Side-chain swaps in a nanobody against dihydropteroate synthase

The target is dihydropteroate synthase from Anaerovibrio, possibly just one domain of it. Its site combines helices and loops, with polar, charged and nonpolar side chains.

Target sequence: MESHIITLSPLSSNDIEKELQSIQASARGIEIMKEKLIFRCFRITDVDTRAANILKQTMLSQGAEAAVSAGTVNLSASHTDVIIGATLHQLRNAVARLKEQPWGLEDIAHQIEKEYL

Starting nanobody: EVQLVESGGGVVQPGGSLRLSCAASGFTISDDAMYWYRQAAGIERELIAAIVTEGITLYVDSVKGRFTISRDNSENTMYLQMNSLRAEDTGLYYCARFSLYIEPDEDPSKPGISWGQGTLVTVSS

A model of the two together, with the target as the first chain:
Amino acid sequence: MESHIITLSPLSSNDIEKELQSIQASARGIEIMKEKLIFRCFRITDVDTRAANILKQTMLSQGAEAAVSAGTVNLSASHTDVIIGATLHQLRNAVARLKEQPWGLEDIAHQIEKEYL
Amino acid sequence: EVQLVESGGGVVQPGGSLRLSCAASGFTISDDAMYWYRQAAGIERELIAAIVTEGITLYVDSVKGRFTISRDNSENTMYLQMNSLRAEDTGLYYCARFSLYIEPDEDPSKPGISWGQGTLVTVSS
Repeated sequence: MESHIITLSPLSSNDIEKELQSIQASARGIEIMKEKLIFRCFRITDVDTRAANILKQTMLSQGAEAAVSAGTVNLSASHTDVIIGATLHQLRNAVARLKEQPWGLEDIAHQIEKEYL
Repeated sequence: EVQLVESGGGVVQPGGSLRLSCAASGFTISDDAMYWYRQAAGIERELIAAIVTEGITLYVDSVKGRFTISRDNSENTMYLQMNSLRAEDTGLYYCARFSLYIEPDEDPSKPGISWGQGTLVTVSS
């Protein structure tokens, strides 16, 4: 008498490298995959809405997301908080583009890099 | 091959108007962020206006209300309408394309920006 059990276990982003090792992923497989499996969700406060429009488009172009206030698209507000949702891989690509952008985006890119990359 | 060709520069009196064009080839203008920069003699290039992929237009404070960026996707061309021109608007005006997307095999340290050759605007009495 044998039953088959499929187990779904949530993983912490802090443990992704160890979890990849535990399924016996190759060293090359771990290097490729770890940043694609680590997700971060965070807030950036008080962003110039001109910058926030560029930031949102940059995140979307990577397949990530940036949530902005209702007054951002039409520029009816001067500033917005921004909530970012992205993998580390997506953040690394976005940071590379944001370092060339105006209205404080270079500083934001450096802070993201320092904090998460 | 990406090419950007500016035109429409010239000499104009203060208070006058000019319309600059940036004809793009080698890519679809609506897929990327498109920018106007200007460079006065002895000064670094400065961004003055942007139009992003969804058509949102963005300006620096010094040109807001006087300049209008736009694009015509059917002609693959970006424009800058410059009104109420001042002597300090004199300079070489560049269009630029900024590729926001990084291809999976692309070197992310490679600059995403491509430049046109510039068109000269002179505002003088």

Numbering runs sequentially along each chain, not by an antibody scheme. Every structure and outcome here comes from computation, not from an assay. Each design makes swaps in the working design, the best nanobody so far.

1. Problem: Consider T53Q in CDR2 with F98E in CDR3. Do they raise, lower or preserve predicted binding? Solution: They lower it, and neither is kept. Beforehand, T53 hydrogen-bonds to target Q57, and F98 rests against target R97, E100 and Q101. The variant cannot be placed reliably. A new acid near target E100 could be repelled, but neither swap is tested alone.

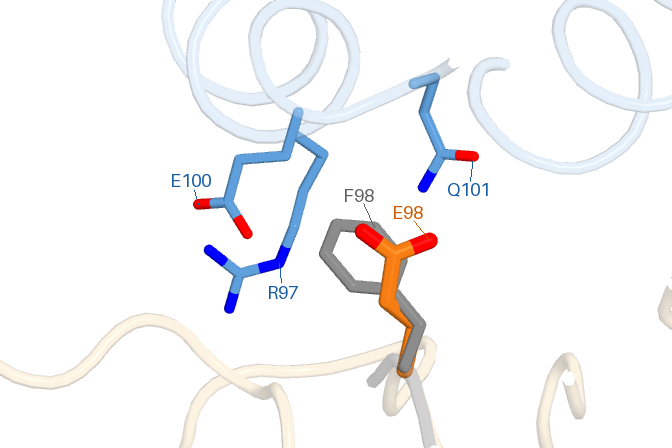
F98E overlaid on the earlier pose near target R97, E100 and Q101, with the old side chain gray, the new one orange and target residues blue. Dashes in these pictures mark polar contacts in a single prediction; a bond that most other predictions lack is treated as absent in the text.

2. Problem: Assess whether the design with I29F, S99R and Y101E is likely to gain or lose affinity. Solution: Likely neither; predicted affinity holds, and the working design stays. CDR1 position 29 makes no lasting contact either way. In CDR3, R99 keeps serine's backbone hydrogen bond to target R97 but brings a like charge close. Y101 only grazes target S61, Q62 and R97, whereas E101 forms a backbone hydrogen bond to that arginine. Binder E54 loses contact with target Q57, so gains and losses may cancel.

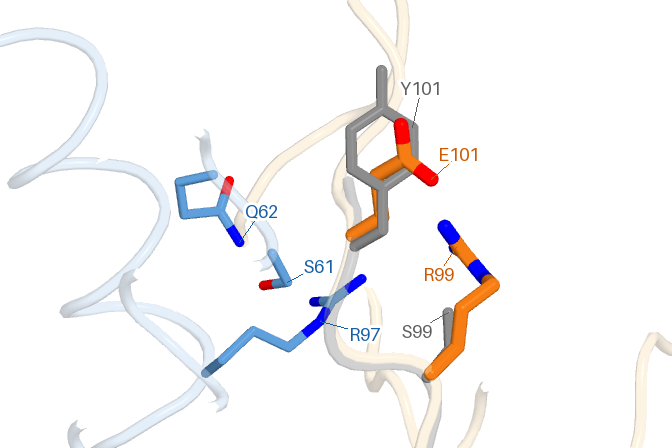
Y101E and S99R beside target S61, Q62 and R97.

3. Problem: Is the T53S design predicted to bind less or more avidly than the working design? Solution: About equally avidly, so T53 stays. Serine retains a hydroxyl and could preserve threonine's hydrogen bond to target Q57, but the variant's pose is too uncertain to confirm this.

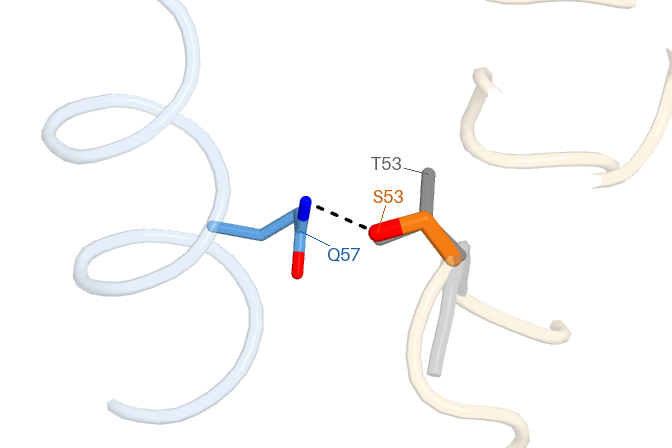
T53S beside target Q57.

4. Problem: If Y101T and K110Y are made in CDR3, does binding suffer? Solution: Yes, predicted binding suffers, and both are dropped. Y101 has only glancing contacts to give up, while K110 makes a backbone hydrogen bond to target R97. With no dependable pose for the variant, the contacts do not explain the loss.

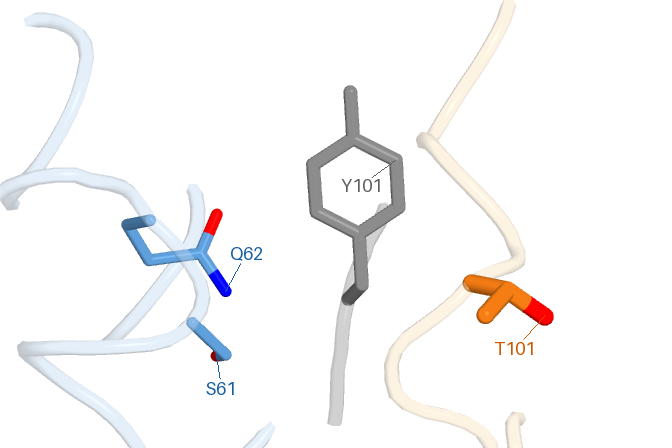
Y101T overlaid on the earlier pose near target S61 and Q62.

5. Problem: Consider Y101K alone. Does it raise, lower or preserve predicted binding? Solution: It raises it, and K101 joins the working design. Where tyrosine merely brushes the surface, lysine settles against target S61. A slender, flexible chain may fit this polar stretch of helix better than a rigid ring. No salt bridge appears, so the role of its charge is unclear.

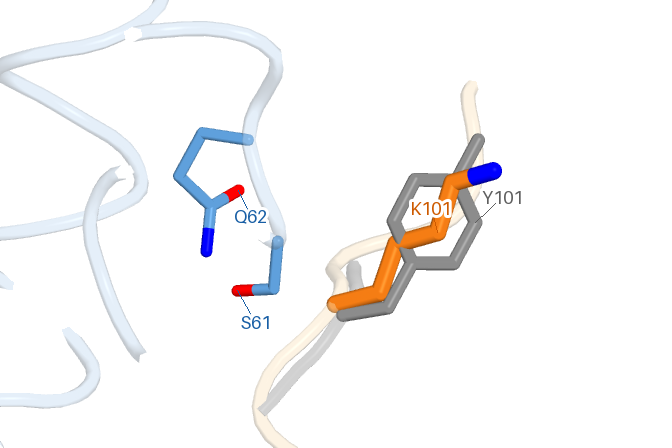
Y101K beside target S61 and Q62.

6. Problem: Assess whether the S99M design is likely to gain or lose affinity. Solution: Likely neither; computed affinity holds, and S99 stays. Both residues make a backbone hydrogen bond to target R97, which apparently depends little on this side chain.

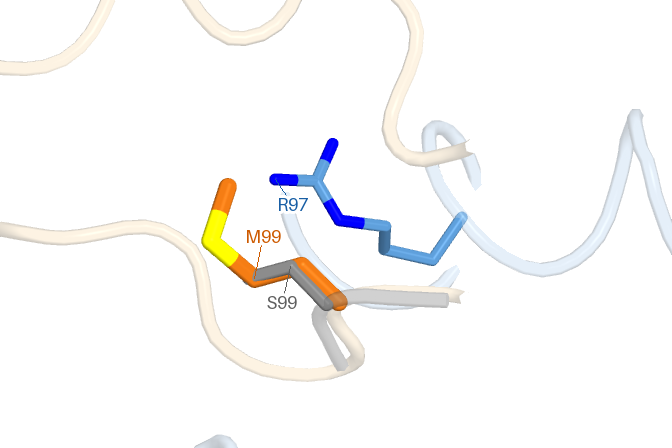
S99M beside target R97.

7. Problem: Does the design with E54D, S99R and I113R bind less or more avidly than the working design? Solution: More avidly, by prediction, and all three carry forward. In CDR2, D54 keeps glutamate's contact with target Q57 and adds a hydrogen bond, perhaps because the shorter acid meets the amide better. In CDR3, I113 hardly reaches target E100, while R113 hydrogen-bonds to its backbone. R99 retains the backbone bond to target R97 despite their like charges. Either new bond could help, but no swap is isolated.

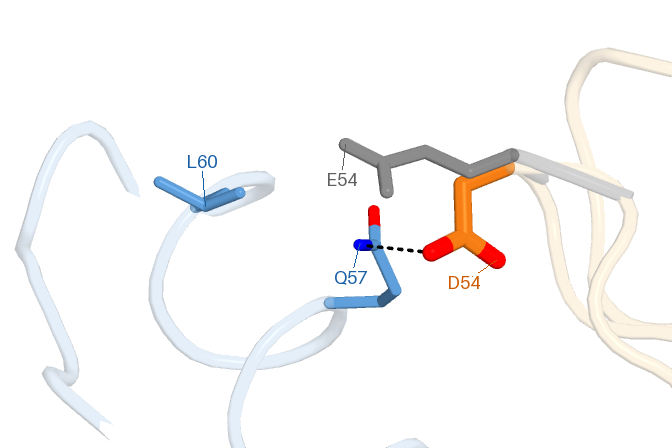
E54D beside target Q57 and L60.

8. Problem: If F98R and I102M are made in CDR3, does binding suffer? Solution: No, modelled binding improves, and both are kept. R98 trades the ring's contacts with target R97, E100 and Q101 for a hydrogen bond to the E100 backbone, a natural partner for arginine. M102, like isoleucine, lies against target N93 and R97. Binder Y35, A50 and V52 gain contacts with target P102, W103 and I54, respectively. Meanwhile, binder D61 loses its salt bridge to target R50, and R99 and R113 lose their bonds to target R97 and E100. Closer nonpolar packing may outweigh these losses, though the credit belongs to the pair.

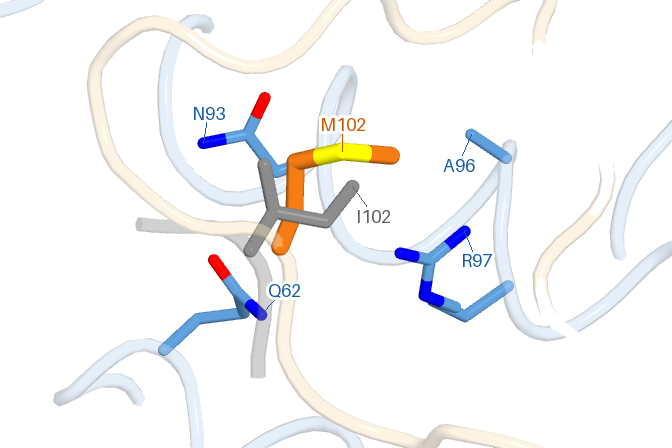
I102M among target Q62, N93, A96 and R97.

9. Problem: Consider T53F. Does it raise, lower or preserve predicted binding? Solution: It lowers it, so T53 remains. Phenylalanine touches target Q57 but cannot supply threonine's hydrogen bond, and binder V52 loses contact with target I54. Since serine is tolerated in design 3, this position seems to prefer a small hydroxyl side chain.

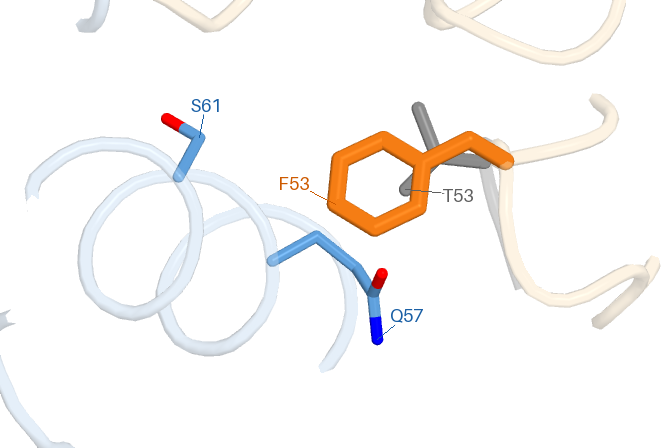
T53F beside target Q57 and S61.

10. Problem: Assess whether the design with Y35V in CDR1 and L58V in CDR2 is likely to gain or lose affinity. Solution: It is predicted to lose a great deal and is set aside. Y35 lies against target I54 and P102 and hydrogen-bonds to Q101, while L58 nestles among target R50, I54, L75 and W103. Valine is probably too short for either job, although no trustworthy pose emerges and the blame cannot be divided.

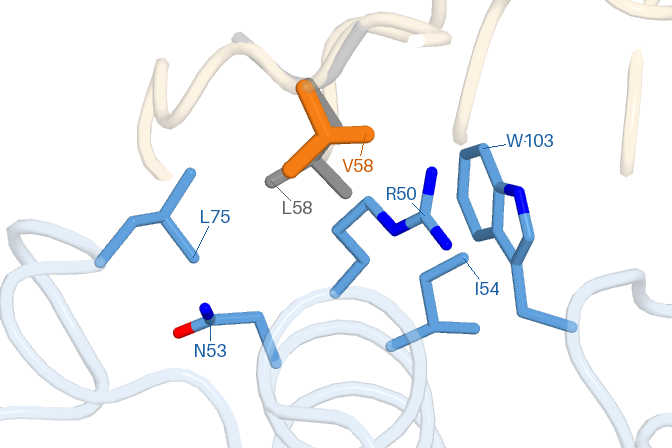
L58V among target R50, N53, I54, L75 and W103.

11. Problem: Is the design with G112N in CDR3 expected to bind less or more avidly than the working design? Solution: Less avidly, so G112 stays. Glycine's backbone hydrogen bond to target E100 gives way to asparagine's contact with target R97. Binder R99 stops packing against target R97 and moves its backbone bond there from target Q101. Binder D61 regains its salt bridge and L100 meets target T58, yet these do not compensate. Adding a side chain at 112 probably reseats the loop.

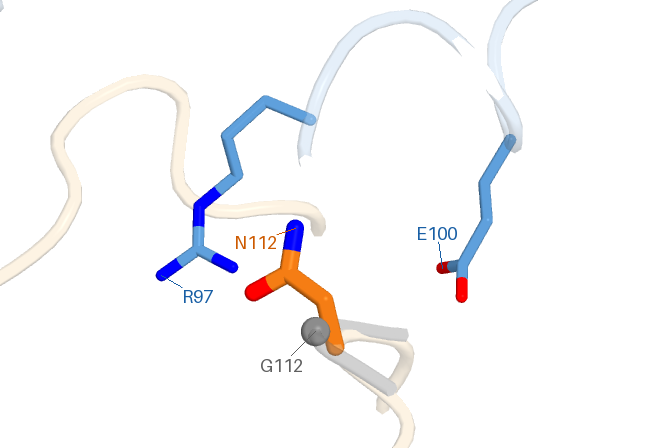
G112N beside target R97 and E100.

12. Problem: If R98L, R99A and G112P are made, does binding suffer? Solution: Yes, predicted binding suffers, and none is kept. Positions 98 and 112 both lose their hydrogen bonds to target E100, and position 99 loses its bond to target Q101. L98 and A99 only skim the target, while P112, lacking a backbone NH to donate, has no stable contact. Binder Y35, A50 and D54 also lose packing. New contacts with target R50, A96 and R97 apparently cannot offset the combined damage.

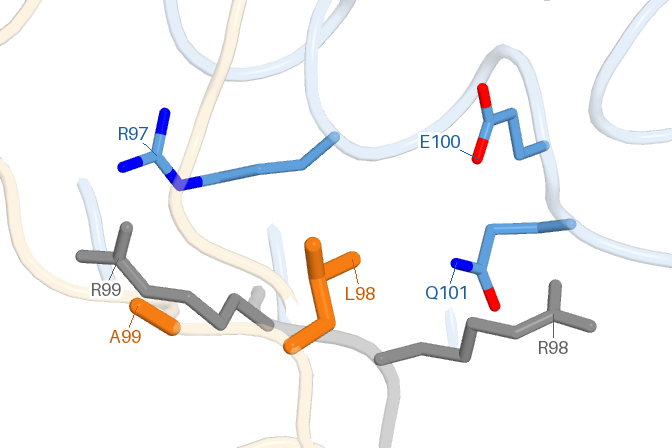
R98L and R99A beside target R97, E100 and Q101.

13. Problem: Consider Y35F with R99W. Do they raise, lower or preserve predicted binding? Solution: They lower it sharply and are discarded. In the working design, both Y35 and R99 hydrogen-bond to target Q101. Phenylalanine lacks tyrosine's hydroxyl, and tryptophan may crowd the space beside target R97. Either explanation is tentative, since the swaps come together and the pose is unresolved.

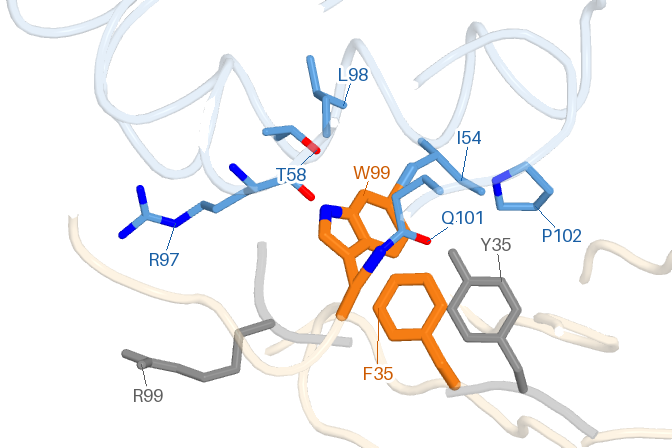
R99W and Y35F near target I54, R97, Q101 and P102.

14. Problem: Assess whether the design with D54S and G112N is likely to gain or lose affinity. Solution: A large loss is predicted, and the working design stands. N112 again exchanges the bond to target E100 for contact with target R97. S54 scarcely reaches target Q57, giving up aspartate's hydrogen bond, and the nonpolar contacts gained in design 8 disappear. The drop exceeds that of G112N alone, suggesting that D54 matters, at least in this background.

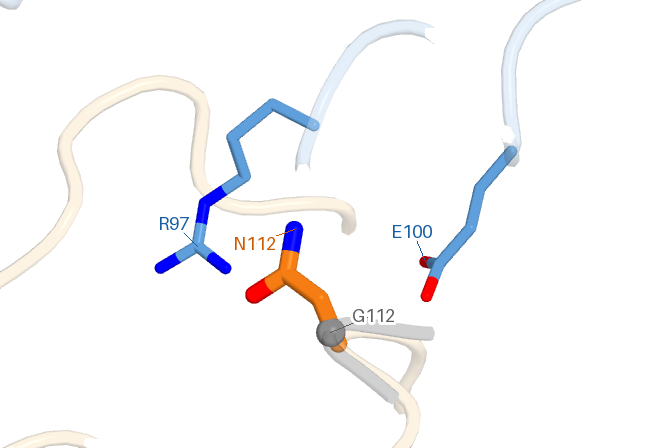
G112N near target R97 and E100.

15. Problem: Does the design with R99E and L100N in CDR3 bind less or more avidly than the working design? Solution: Far less avidly, by prediction, so neither is adopted. An acid at 99 would remove the like-charge pairing with target R97, but R99 also rests against that residue. L100 leans on target Q57 and makes a backbone hydrogen bond to target S61. Shorter or more polar replacements may sacrifice this packing, though without a reliable pose the cause stays open.

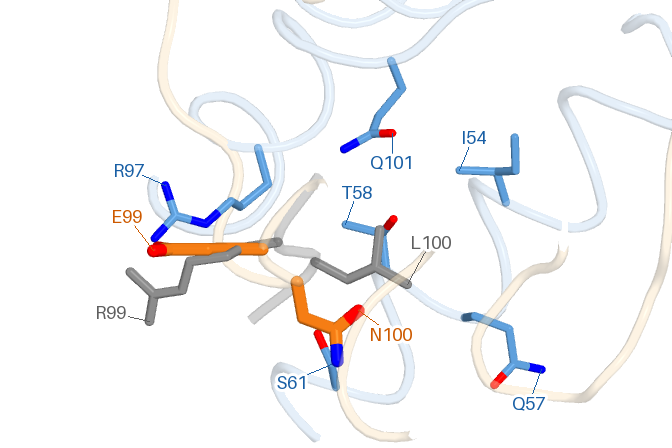
L100N and R99E overlaid on the earlier pose near target Q57, S61, R97 and Q101.

The best overall is design 8, which carries E54D, F98R, S99R, Y101K, I102M and I113R. Its interface is modelled with confidence, and its predicted binding is far better than the start's.

Final nanobody: EVQLVESGGGVVQPGGSLRLSCAASGFTISDDAMYWYRQAAGIERELIAAIVTDGITLYVDSVKGRFTISRDNSENTMYLQMNSLRAEDTGLYYCARRRLKMEPDEDPSKPGRSWGQGTLVTVSS

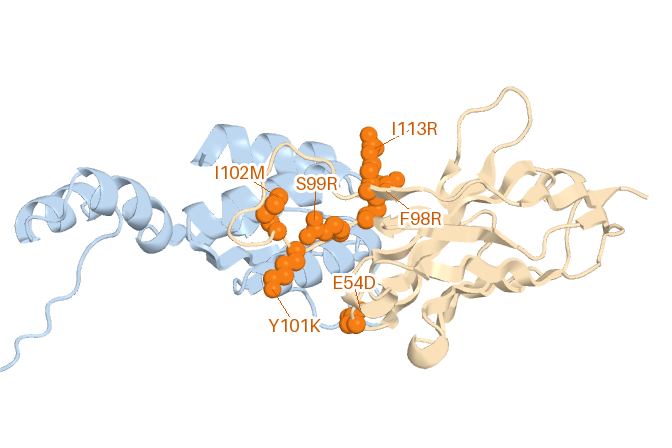
The final complex, with the target pale blue, the binder pale orange and side chains that differ from the start as orange spheres.

The predictions favor a binder that covers target I54, L75, P102 and W103 with aromatic and aliphatic residues, here Y35, L47, A50, V52 and L58. Beside target Q57, they favor a small hydroxyl at binder position 53 and a short acid at 54.

In CDR3, they favor flexible lysine at 101 against target S61, and R98 and G112 hydrogen-bonding to target E100, with R98 supported only alongside M102. Binder L100 packs against target Q57, while M102 and the acidic E106 engage target R97. Binder position 99 accommodates serine, methionine or arginine.

They disfavor phenylalanine at binder position 53 and asparagine at 112, and strongly disfavor the pairs Y35V with L58V, Y35F with R99W, D54S with G112N, and R99E with L100N. Charge pairing alone is a poor guide: the salt bridge from binder D61 to target R50 returns in several designs predicted to bind less well.